User: How can a nanobody grip a patch where oily helical side chains lie among asparagines and an aspartate? The target is a PIN domain-containing protein from a Candidatus Lokiarchaeota archaeon.

Target sequence: MIILDISSAIHILNGNESLKNVIDKFGADKFGITSPTIFELYHGIYKLRYLKRKIPELNFENLLEDLEDFIKQLHVFSLNERAANLGAKIHMELKGKRQEIDVFDCLIAAIIITNGFKQIITRNQKHFEKIKELVLYTF

Starting nanobody: QVQLQESGGGLVQAGGSLRLSCAVSGITVSTAYMYWYRQAPGKQRELVAIITPDGSITYADSAKGRFTISRDNTKNTVYLQMDNLKPEDTAVYYCNALNYDGAYWGQGTQVTVSS

Predicted starting complex, target first:
């Protein structure tokens, strides 16, 4: 199981890489996405609809449909109590070492680890490199 | 940085034709949602046509049968062929691109159809 983060998911969604090519390149049988990444993907679309230049409703619906189809091709891993606890621990341990990373990255890492996985595809390697339980891949 | 540049607008007699172009840089037209919108004086902006990443095309009722959206992926350009133009087609026509990084608009090109 290899997990996509926000940066790798956006790269695929924008057509800079195809999910088929990612499967062929990394040779993994299964790819997943975490609920914090799903939140960030939807959050970006809702920001375009409600805060910025308020895109037309049809444009917004087109992005939503594509995102839903993309997520359907992946295994979804949700934030639970064990992952929330571990994510909080990771965040504070790194902050105590003056190596703080974003809270959502800690939650993504915790979901990966608590599910018994370790492999992540990210374009933001410096976000995850402090978490030694993870094996990082990039495009 | 993303830039959209419309061209091909102008003054045309009713029943005439125009071809609008939208030259795009900074994103790839074949992987974005590409739209034509128009705004007539005193009216709200309205959809004219869509071409999606998978090549599916949708027209507004007012454009169906008269207008054709297309794209040239080698030139990274989207077109709107407008045939049998009517005075009610008079508007500023806008190109719009949409992906997960954002929404991008051109400055528009004026189309004026005289009777």
């Amino acid at each position: 199981m290899i997990i996509l983060d926000i940066s790798s998911a956006i790269h695929i969604l924008n057509g800079n890489e195809s999910l088929k090519n990612v499967i062929d390149k990394f040779g993994a049988d299964k790819f997943g996405i975490t609920s914090p990444t799903i939140f960030e993907l939807y959050h970006g679309i809702y920001k375009l609809r409600y805060l910025k230049r308020k895109i037309p409703e049809l444009n917004f619906e087109n992005l939503l449909e594509d995102l839903e189809d993309f997520i359907k091709q992946l295994h979804v891993f949700s934030l639970n109590e064990r992952a929330a606890n571990l994510g909080a621990k990771i965040h504070m341990e790194l902050k105590g070492k003056r190596q703080e990373i974003d809270v959502f990255d800690c939650l993504i890492a915790a979901i990966i680890i608590t599910n018994g996985f370790k492999q992540i595809i990210t374009r933001n390697q410096k976000h995850f490199e402090k978490i030694k339980e993870l094996v990082l891949y990039t495009f | 940085q993303v830039q959209l540049q419309e061209s091909g607008g102008g003054l045309v007699q009713a029943g005439g034709s125009l071809r609008l172009s939208c030259a795009v840089s900074g994103i790839t037209v074949s992987t974005a949602y590409m739209y034509w919108y128009r705004q007539a004086p005193g009216k709200q902006r309205e959809l004219v046509a869509i071409i999606t990443p998978d090549g599916s095309i949708t027209y507004a009722d007012s454009a169906k049968g008269r207008f054709t959206i297309s794209r040239d992926n080698t030139k990274n350009t989207v077109y709107l062929q407008m045939d049998n133009l009517k005075p009610e087609d008079t508007a500023v026509y806008y190109c719009n691109a949409l992906n997960y990084d954002g929404a991008y608009w051109g400055q528009g090109t004026q189309v004026t159809v005289s009777s």

Model: It has to cover the nonpolar groups while giving any buried polar ones partners to replace water. The target's helices present Leu13, Ile45, Leu63 and Leu67 alongside Asn14, Asn59, Asn62 and Asp66, with Ile55 and Pro56 in a nearby loop. All structures and binding outcomes here come from prediction, not measurement.

Numbering runs sequentially along each chain, not by an antibody scheme. Each step makes one or more swaps in the parent, the best nanobody so far.

User: What does I50S do in CDR2?

Model: Predicted binding is about the same, so the parent stays. The binder's Ile50 rests against the target's Leu58, whereas serine finds no lasting partner. Nearby, the binder's Tyr35 moves its hydrogen bond from Asn62 to Asn59, Asn96 loses its bond to Asn59, and Tyr33 loses its packing with Asp66. The Leu58 contact seems dispensable here.

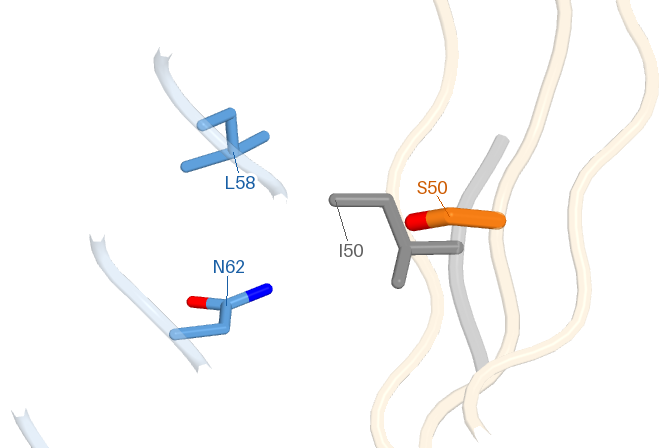
I50S near the target's Leu58 and Asn62, with the old side chain gray, the new one orange and target residues blue. Each close-up shows one of several predicted models, with close polar atoms joined by dashes; the text counts only contacts that most of the models share.

User: And Y33N, in CDR1?

Model: The modelled interaction gets weaker. The binder's Tyr33 lies against the target's Asn62 and Asp66, hydrogen-bonding to the backbone of the former and to the latter. Asparagine may be too short to do likewise, but the variant has no reliable placement to show this.

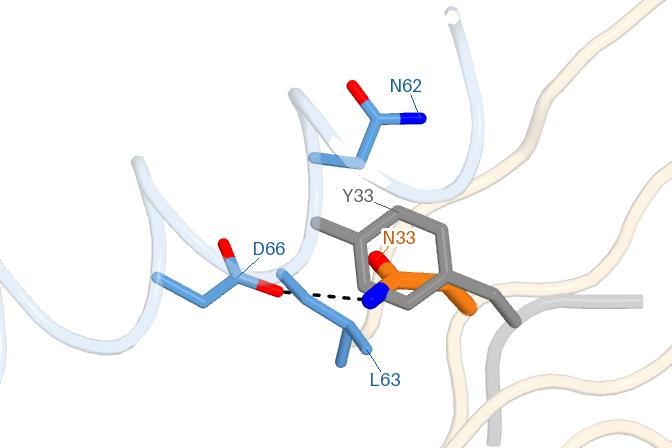
Y33N beside the target's Asn62, Leu63 and Asp66.

User: What about Y35R in CDR1 with Y100I in CDR3?

Model: The calculation strongly disfavors the pair. In the parent, Tyr35 touches the target's Asn59 and bonds to Asn62, while Tyr100 nestles among Leu13, Ile45, Leu63 and Leu67. Both rings go at once and the resulting complex is uncertain, so neither swap can be blamed alone.

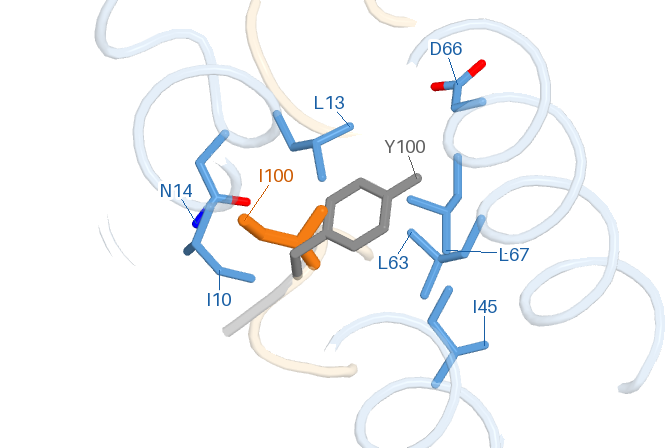
Y100I, with the variant laid onto the parent's pose, among target residues including Leu13, Ile45, Leu63 and Leu67.

User: Suppose the step is Y100R with D101Y, both in CDR3.

Model: That is a poorer predicted binder. Arginine would bring a charge to the oily cluster around the binder's Tyr100, and replacing Asp101 removes the carboxylate that hydrogen-bonds to the target's Asn14. Either could hurt, though the model cannot settle on how this variant sits.

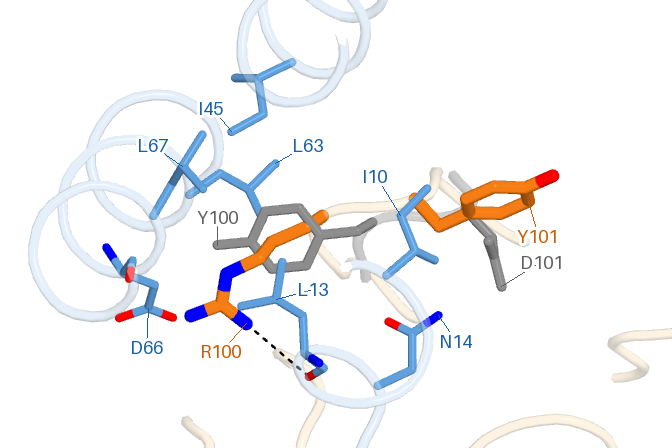
Y100R and D101Y near the target's Leu13, Asn14, Ile45 and Leu63.

User: How does Y33R fare with A103Q in CDR3?

Model: It is predicted to bind more tightly and becomes the parent. Arg33 keeps tyrosine's contact with the target's Asn62 and forms a salt bridge with Asp66. Gln103 settles against Ile55, which alanine only grazes. The binder's Tyr37 also adds packing with Asn59, while Thr31 lets go of Asn14 and Gly15. Charge pairing and fuller coverage are both plausible contributors.

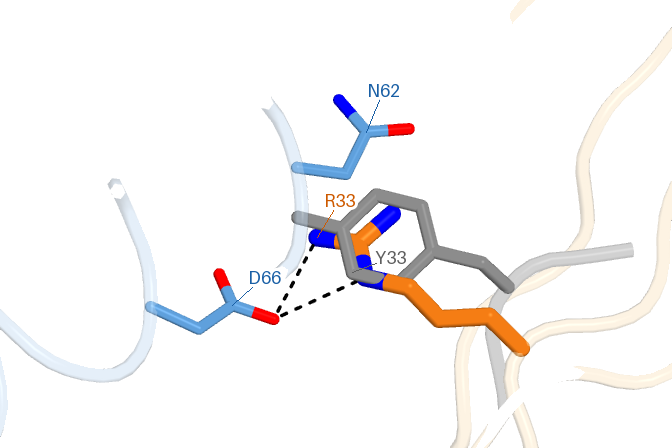
Y33R beside the target's Asn62 and Asp66.

User: What happens with R33K and Q103V?

Model: The modelled interaction weakens, and the parent stays. Lysine still meets the target's Asn62 and pairs with Asp66, and valine still touches Ile55. The binder's Tyr37 loses its packing with Asn59, while Thr31 regains Gly15. These small shifts don't clearly explain the result, but keeping a salt bridge is no guarantee.

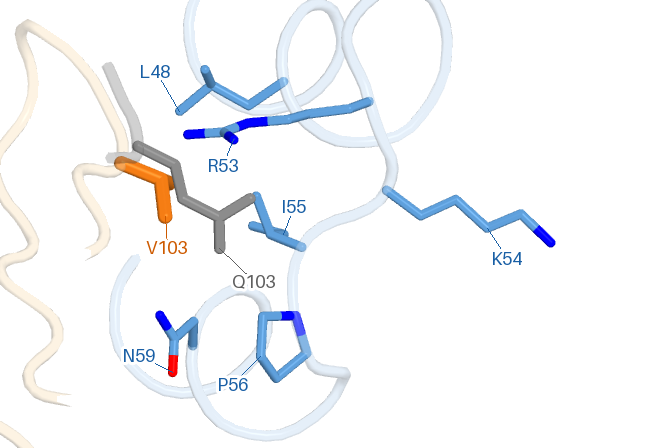
Q103V near the target's Ile55, Pro56 and Asn59.

User: And N96Q, at the base of CDR3?

Model: It is a much poorer predicted binder. The binder's Asn96 hydrogen-bonds to the target's Asn59. Glutamine offers the same amide one carbon farther out, yet no dependable complex emerges, which suggests little room for extra length.

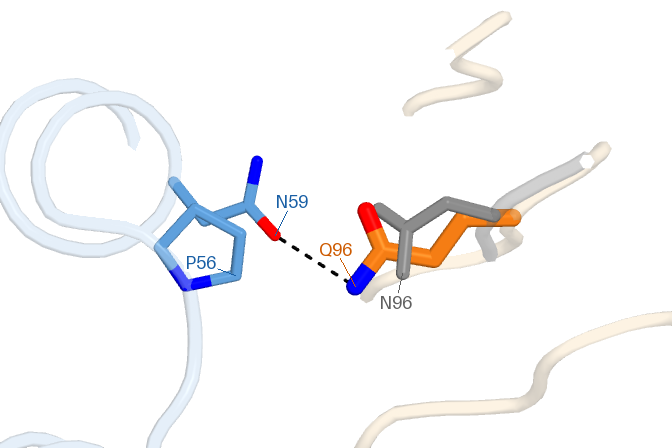
N96Q beside the target's Pro56 and Asn59.

User: What does Y100F do?

Model: The calculation strongly favors it, making this the parent. Phe100 keeps the ring against the target's Leu13, Ile45, Leu63 and Leu67, preserves its own backbone's bond to Asn14, and adds contact with Asp66. Tyrosine's hydrogen bonds to the backbone of Leu63 and Leu67 disappear. They probably fail to repay the cost of stripping water from a hydroxyl in such oily surroundings.

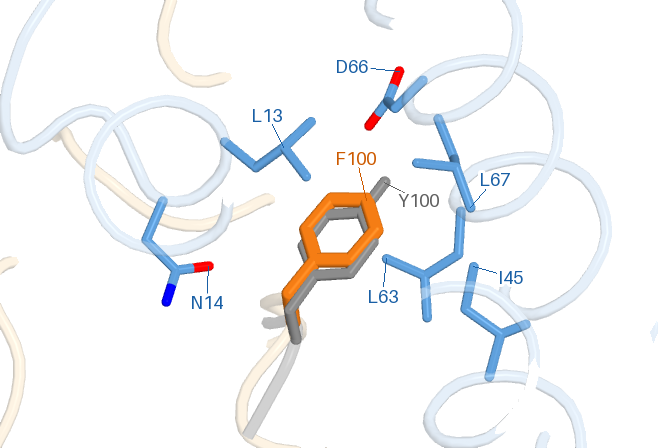
Y100F among the target's Leu13, Asn14, Ile45, Leu63, Asp66 and Leu67.

User: And F100I from there?

Model: It is predicted to bind more weakly, so Phe100 stays. Isoleucine keeps the target's Leu13 and Ile45 and picks up Ile10, but loses Leu63, Asp66, Leu67 and the backbone bond to Asn14. Being nonpolar is apparently not enough, as the longer, flat ring spans the pocket in a way this branched chain does not.

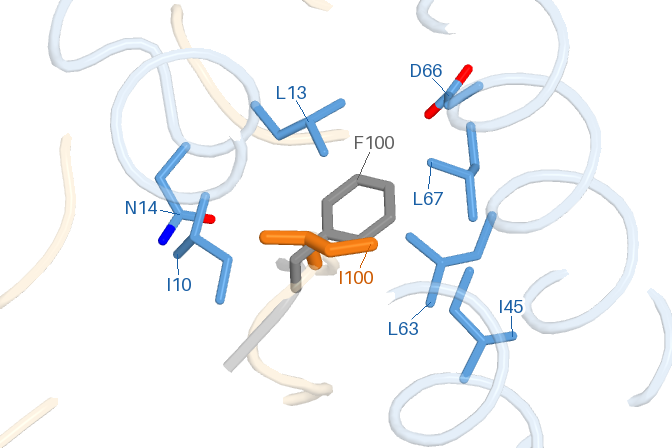
F100I among target residues including Ile10, Leu13, Ile45, Leu63 and Leu67.

User: What about L98F with G102F, both in CDR3?

Model: The modelled interaction gets much weaker. The binder's Leu98 fits against the target's Asn59 and Leu63, and Gly102 just brushes Leu48. The added rings may crowd the interface or distort the loop, but the variant's position is too uncertain to tell.

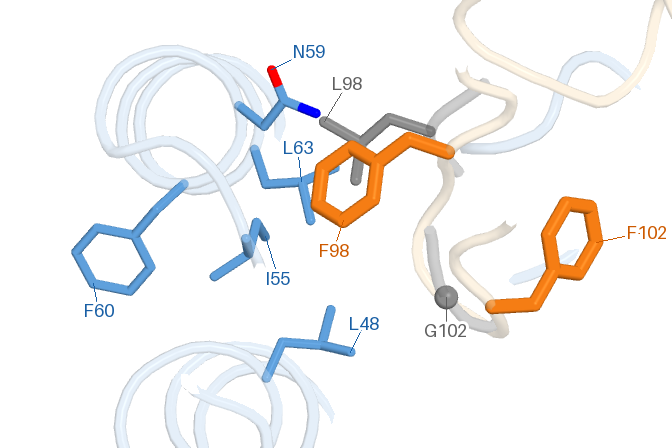
L98F and G102F near the target's Leu48, Ile55, Asn59 and Leu63.

User: How do I50L and Q103D fare together?

Model: They give a better predicted binder, which becomes the parent. Asp103 keeps glutamine's contact with the target's Ile55 and adds a hydrogen bond to Asn59. Leu50, like the isoleucine in this parent, hardly meets the target. Elsewhere on the binder, Thr31 bonds to Asn14's backbone again, Arg33 bonds to Asn62, and Tyr35 reaches Leu58. The new Asn59 bond is an appealing explanation, though Leu50 could help indirectly.

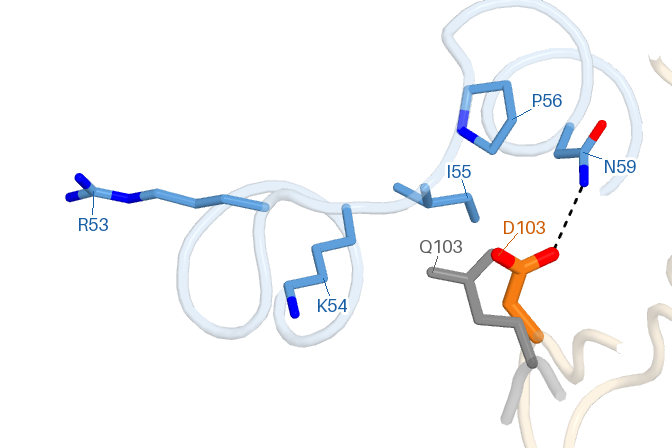
Q103D near the target's Lys54, Ile55, Pro56 and Asn59.

User: What does N96R do?

Model: Predicted binding is far weaker, with no trustworthy arrangement of the complex. Arginine replaces the binder's small amide, which bonds to the target's Asn59, with a long charged chain. Together with the glutamine result, this suggests that the position needs a short side chain.

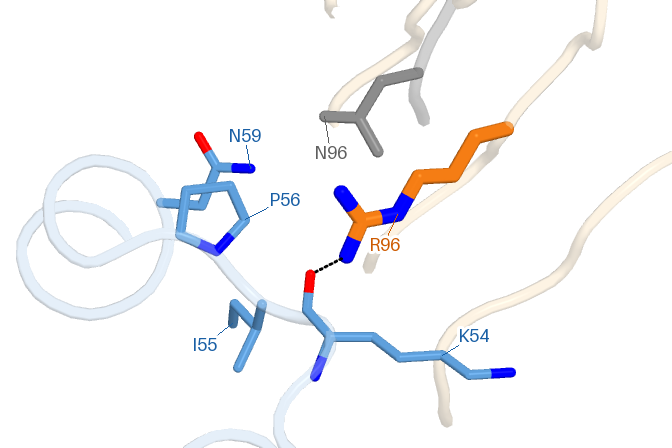
N96R beside the target's Ile55, Pro56 and Asn59.

User: And R33H with Y35I?

Model: This step is heavily disfavored by the calculation. His33 still touches the target's Asn62 but no longer bonds to it, and a hydrogen bond replaces the Asp66 salt bridge. Ile35 only skims Asn59, giving up tyrosine's Leu58 contact and Asn62 bond. Both swaps thin the polar network along this helix, and their shares cannot be separated.

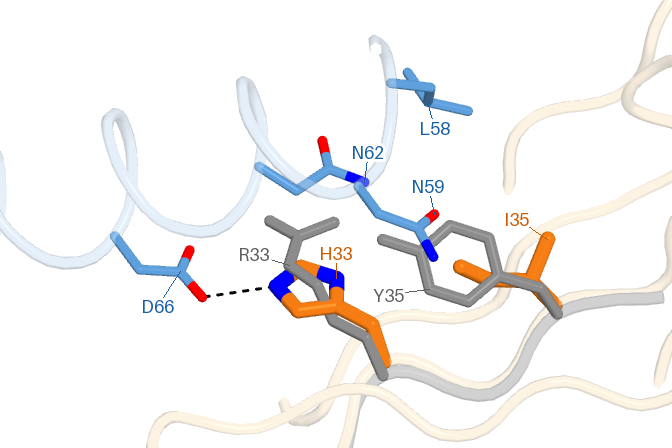
R33H and Y35I facing the target's Leu58, Asn59, Asn62 and Asp66.

User: What about T31S in CDR1 with N99D in CDR3?

Model: The result is a poorer predicted binder. Ser31 stays against the target's Gly15 but loses threonine's bond to the Asn14 backbone. Asp99 touches Asn14 just as asparagine does. The lost bond may matter, as may a new negative charge close to the binder's Asp101 and Asp103.

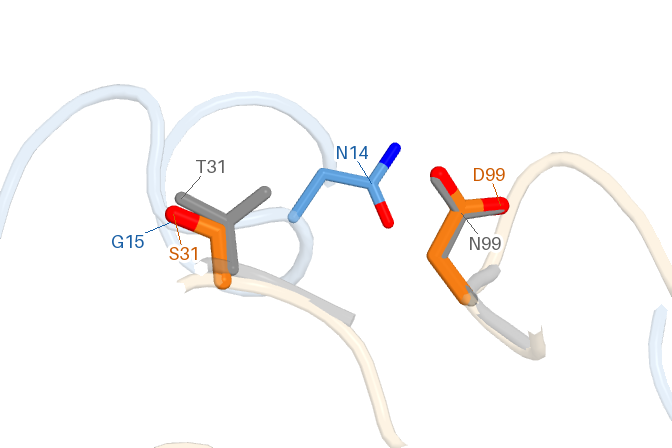
T31S and N99D beside the target's Asn14 and Gly15.

User: Suppose it is N99Q with G102I.

Model: That variant is predicted to bind much more weakly. Gln99 still meets the target's Asn14, and Ile102, like glycine, scarcely reaches Leu48. The differences lie elsewhere: the binder's Phe100 trades Leu63 for Leu41, Arg33 loses its Asn62 bond, and Tyr37 loses its packing with Asn59. Perhaps the larger residues reshape CDR3 and shift the whole fit.

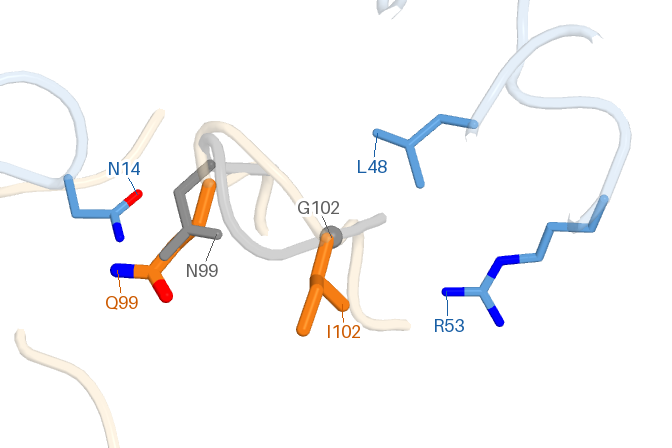
N99Q and G102I near the target's Asn14, Leu48 and Arg53.

User: And T31K with Y35D?

Model: The modelled interaction becomes far weaker, so the parent stays. Lysine replaces the binder's compact threonine at the target's Asn14 and Gly15. Aspartate likely lacks tyrosine's reach across Leu58, Asn59 and Asn62. With no credible docking for the variant, either explanation remains an inference.

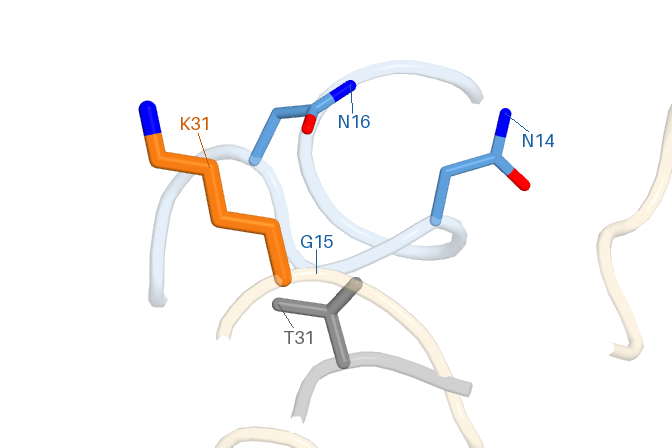
T31K beside the target's Asn14, Gly15 and Asn16.

User: Which design is best overall?

Model: The one carrying Y33R, I50L, Y100F and A103D relative to the start, with position 103 changed by way of glutamine. It is a far better predicted binder than the starting nanobody, and its interface is modelled with confidence.

Final sequence: QVQLQESGGGLVQAGGSLRLSCAVSGITVSTARMYWYRQAPGKQRELVALITPDGSITYADSAKGRFTISRDNTKNTVYLQMDNLKPEDTAVYYCNALNFDGDYWGQGTQVTVSS

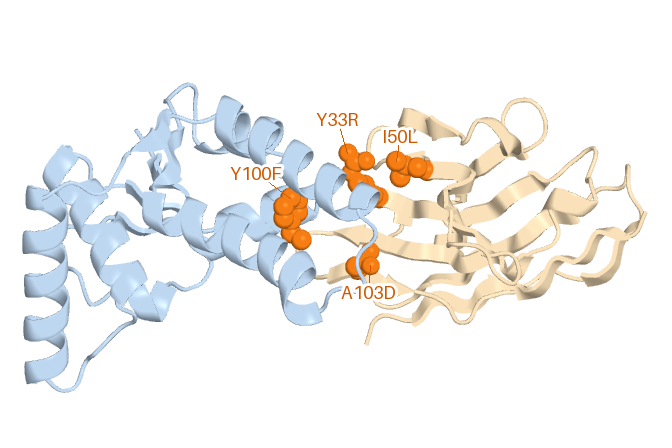
The final complex, with the target pale blue, the binder pale orange and side chains that differ from the start as orange spheres.

User: What does this target want from a binder?

Model: The predictions favor a nonpolar aromatic ring at binder position 100, filling the pocket formed by the target's Leu13, Ile45, Leu63 and Leu67. Phenylalanine outdoes both tyrosine and isoleucine there, with the binder's Leu98 also covering Leu63.

Around that anchor, they favor polar groups of the right reach. The binder's Asn96, Asp103 and framework Tyr37 hydrogen-bond to the target's Asn59. Arg33 pairs with Asp66 and joins Tyr35 in bonding to Asn62, while Thr31, Asn99 and Asp101 gather around Asn14. The framework's Leu47 and Trp105 cover the target's Leu58 and Pro56, respectively, and position 50 seems tolerant.

The calculations argue against lengthening Asn96, putting asparagine at 33, or giving up the ring at 100. They also disfavor variants that replace Tyr35, Thr31, Leu98, Asn99 or Asp101, or add bulk at Gly102, although those warnings all rest on paired swaps.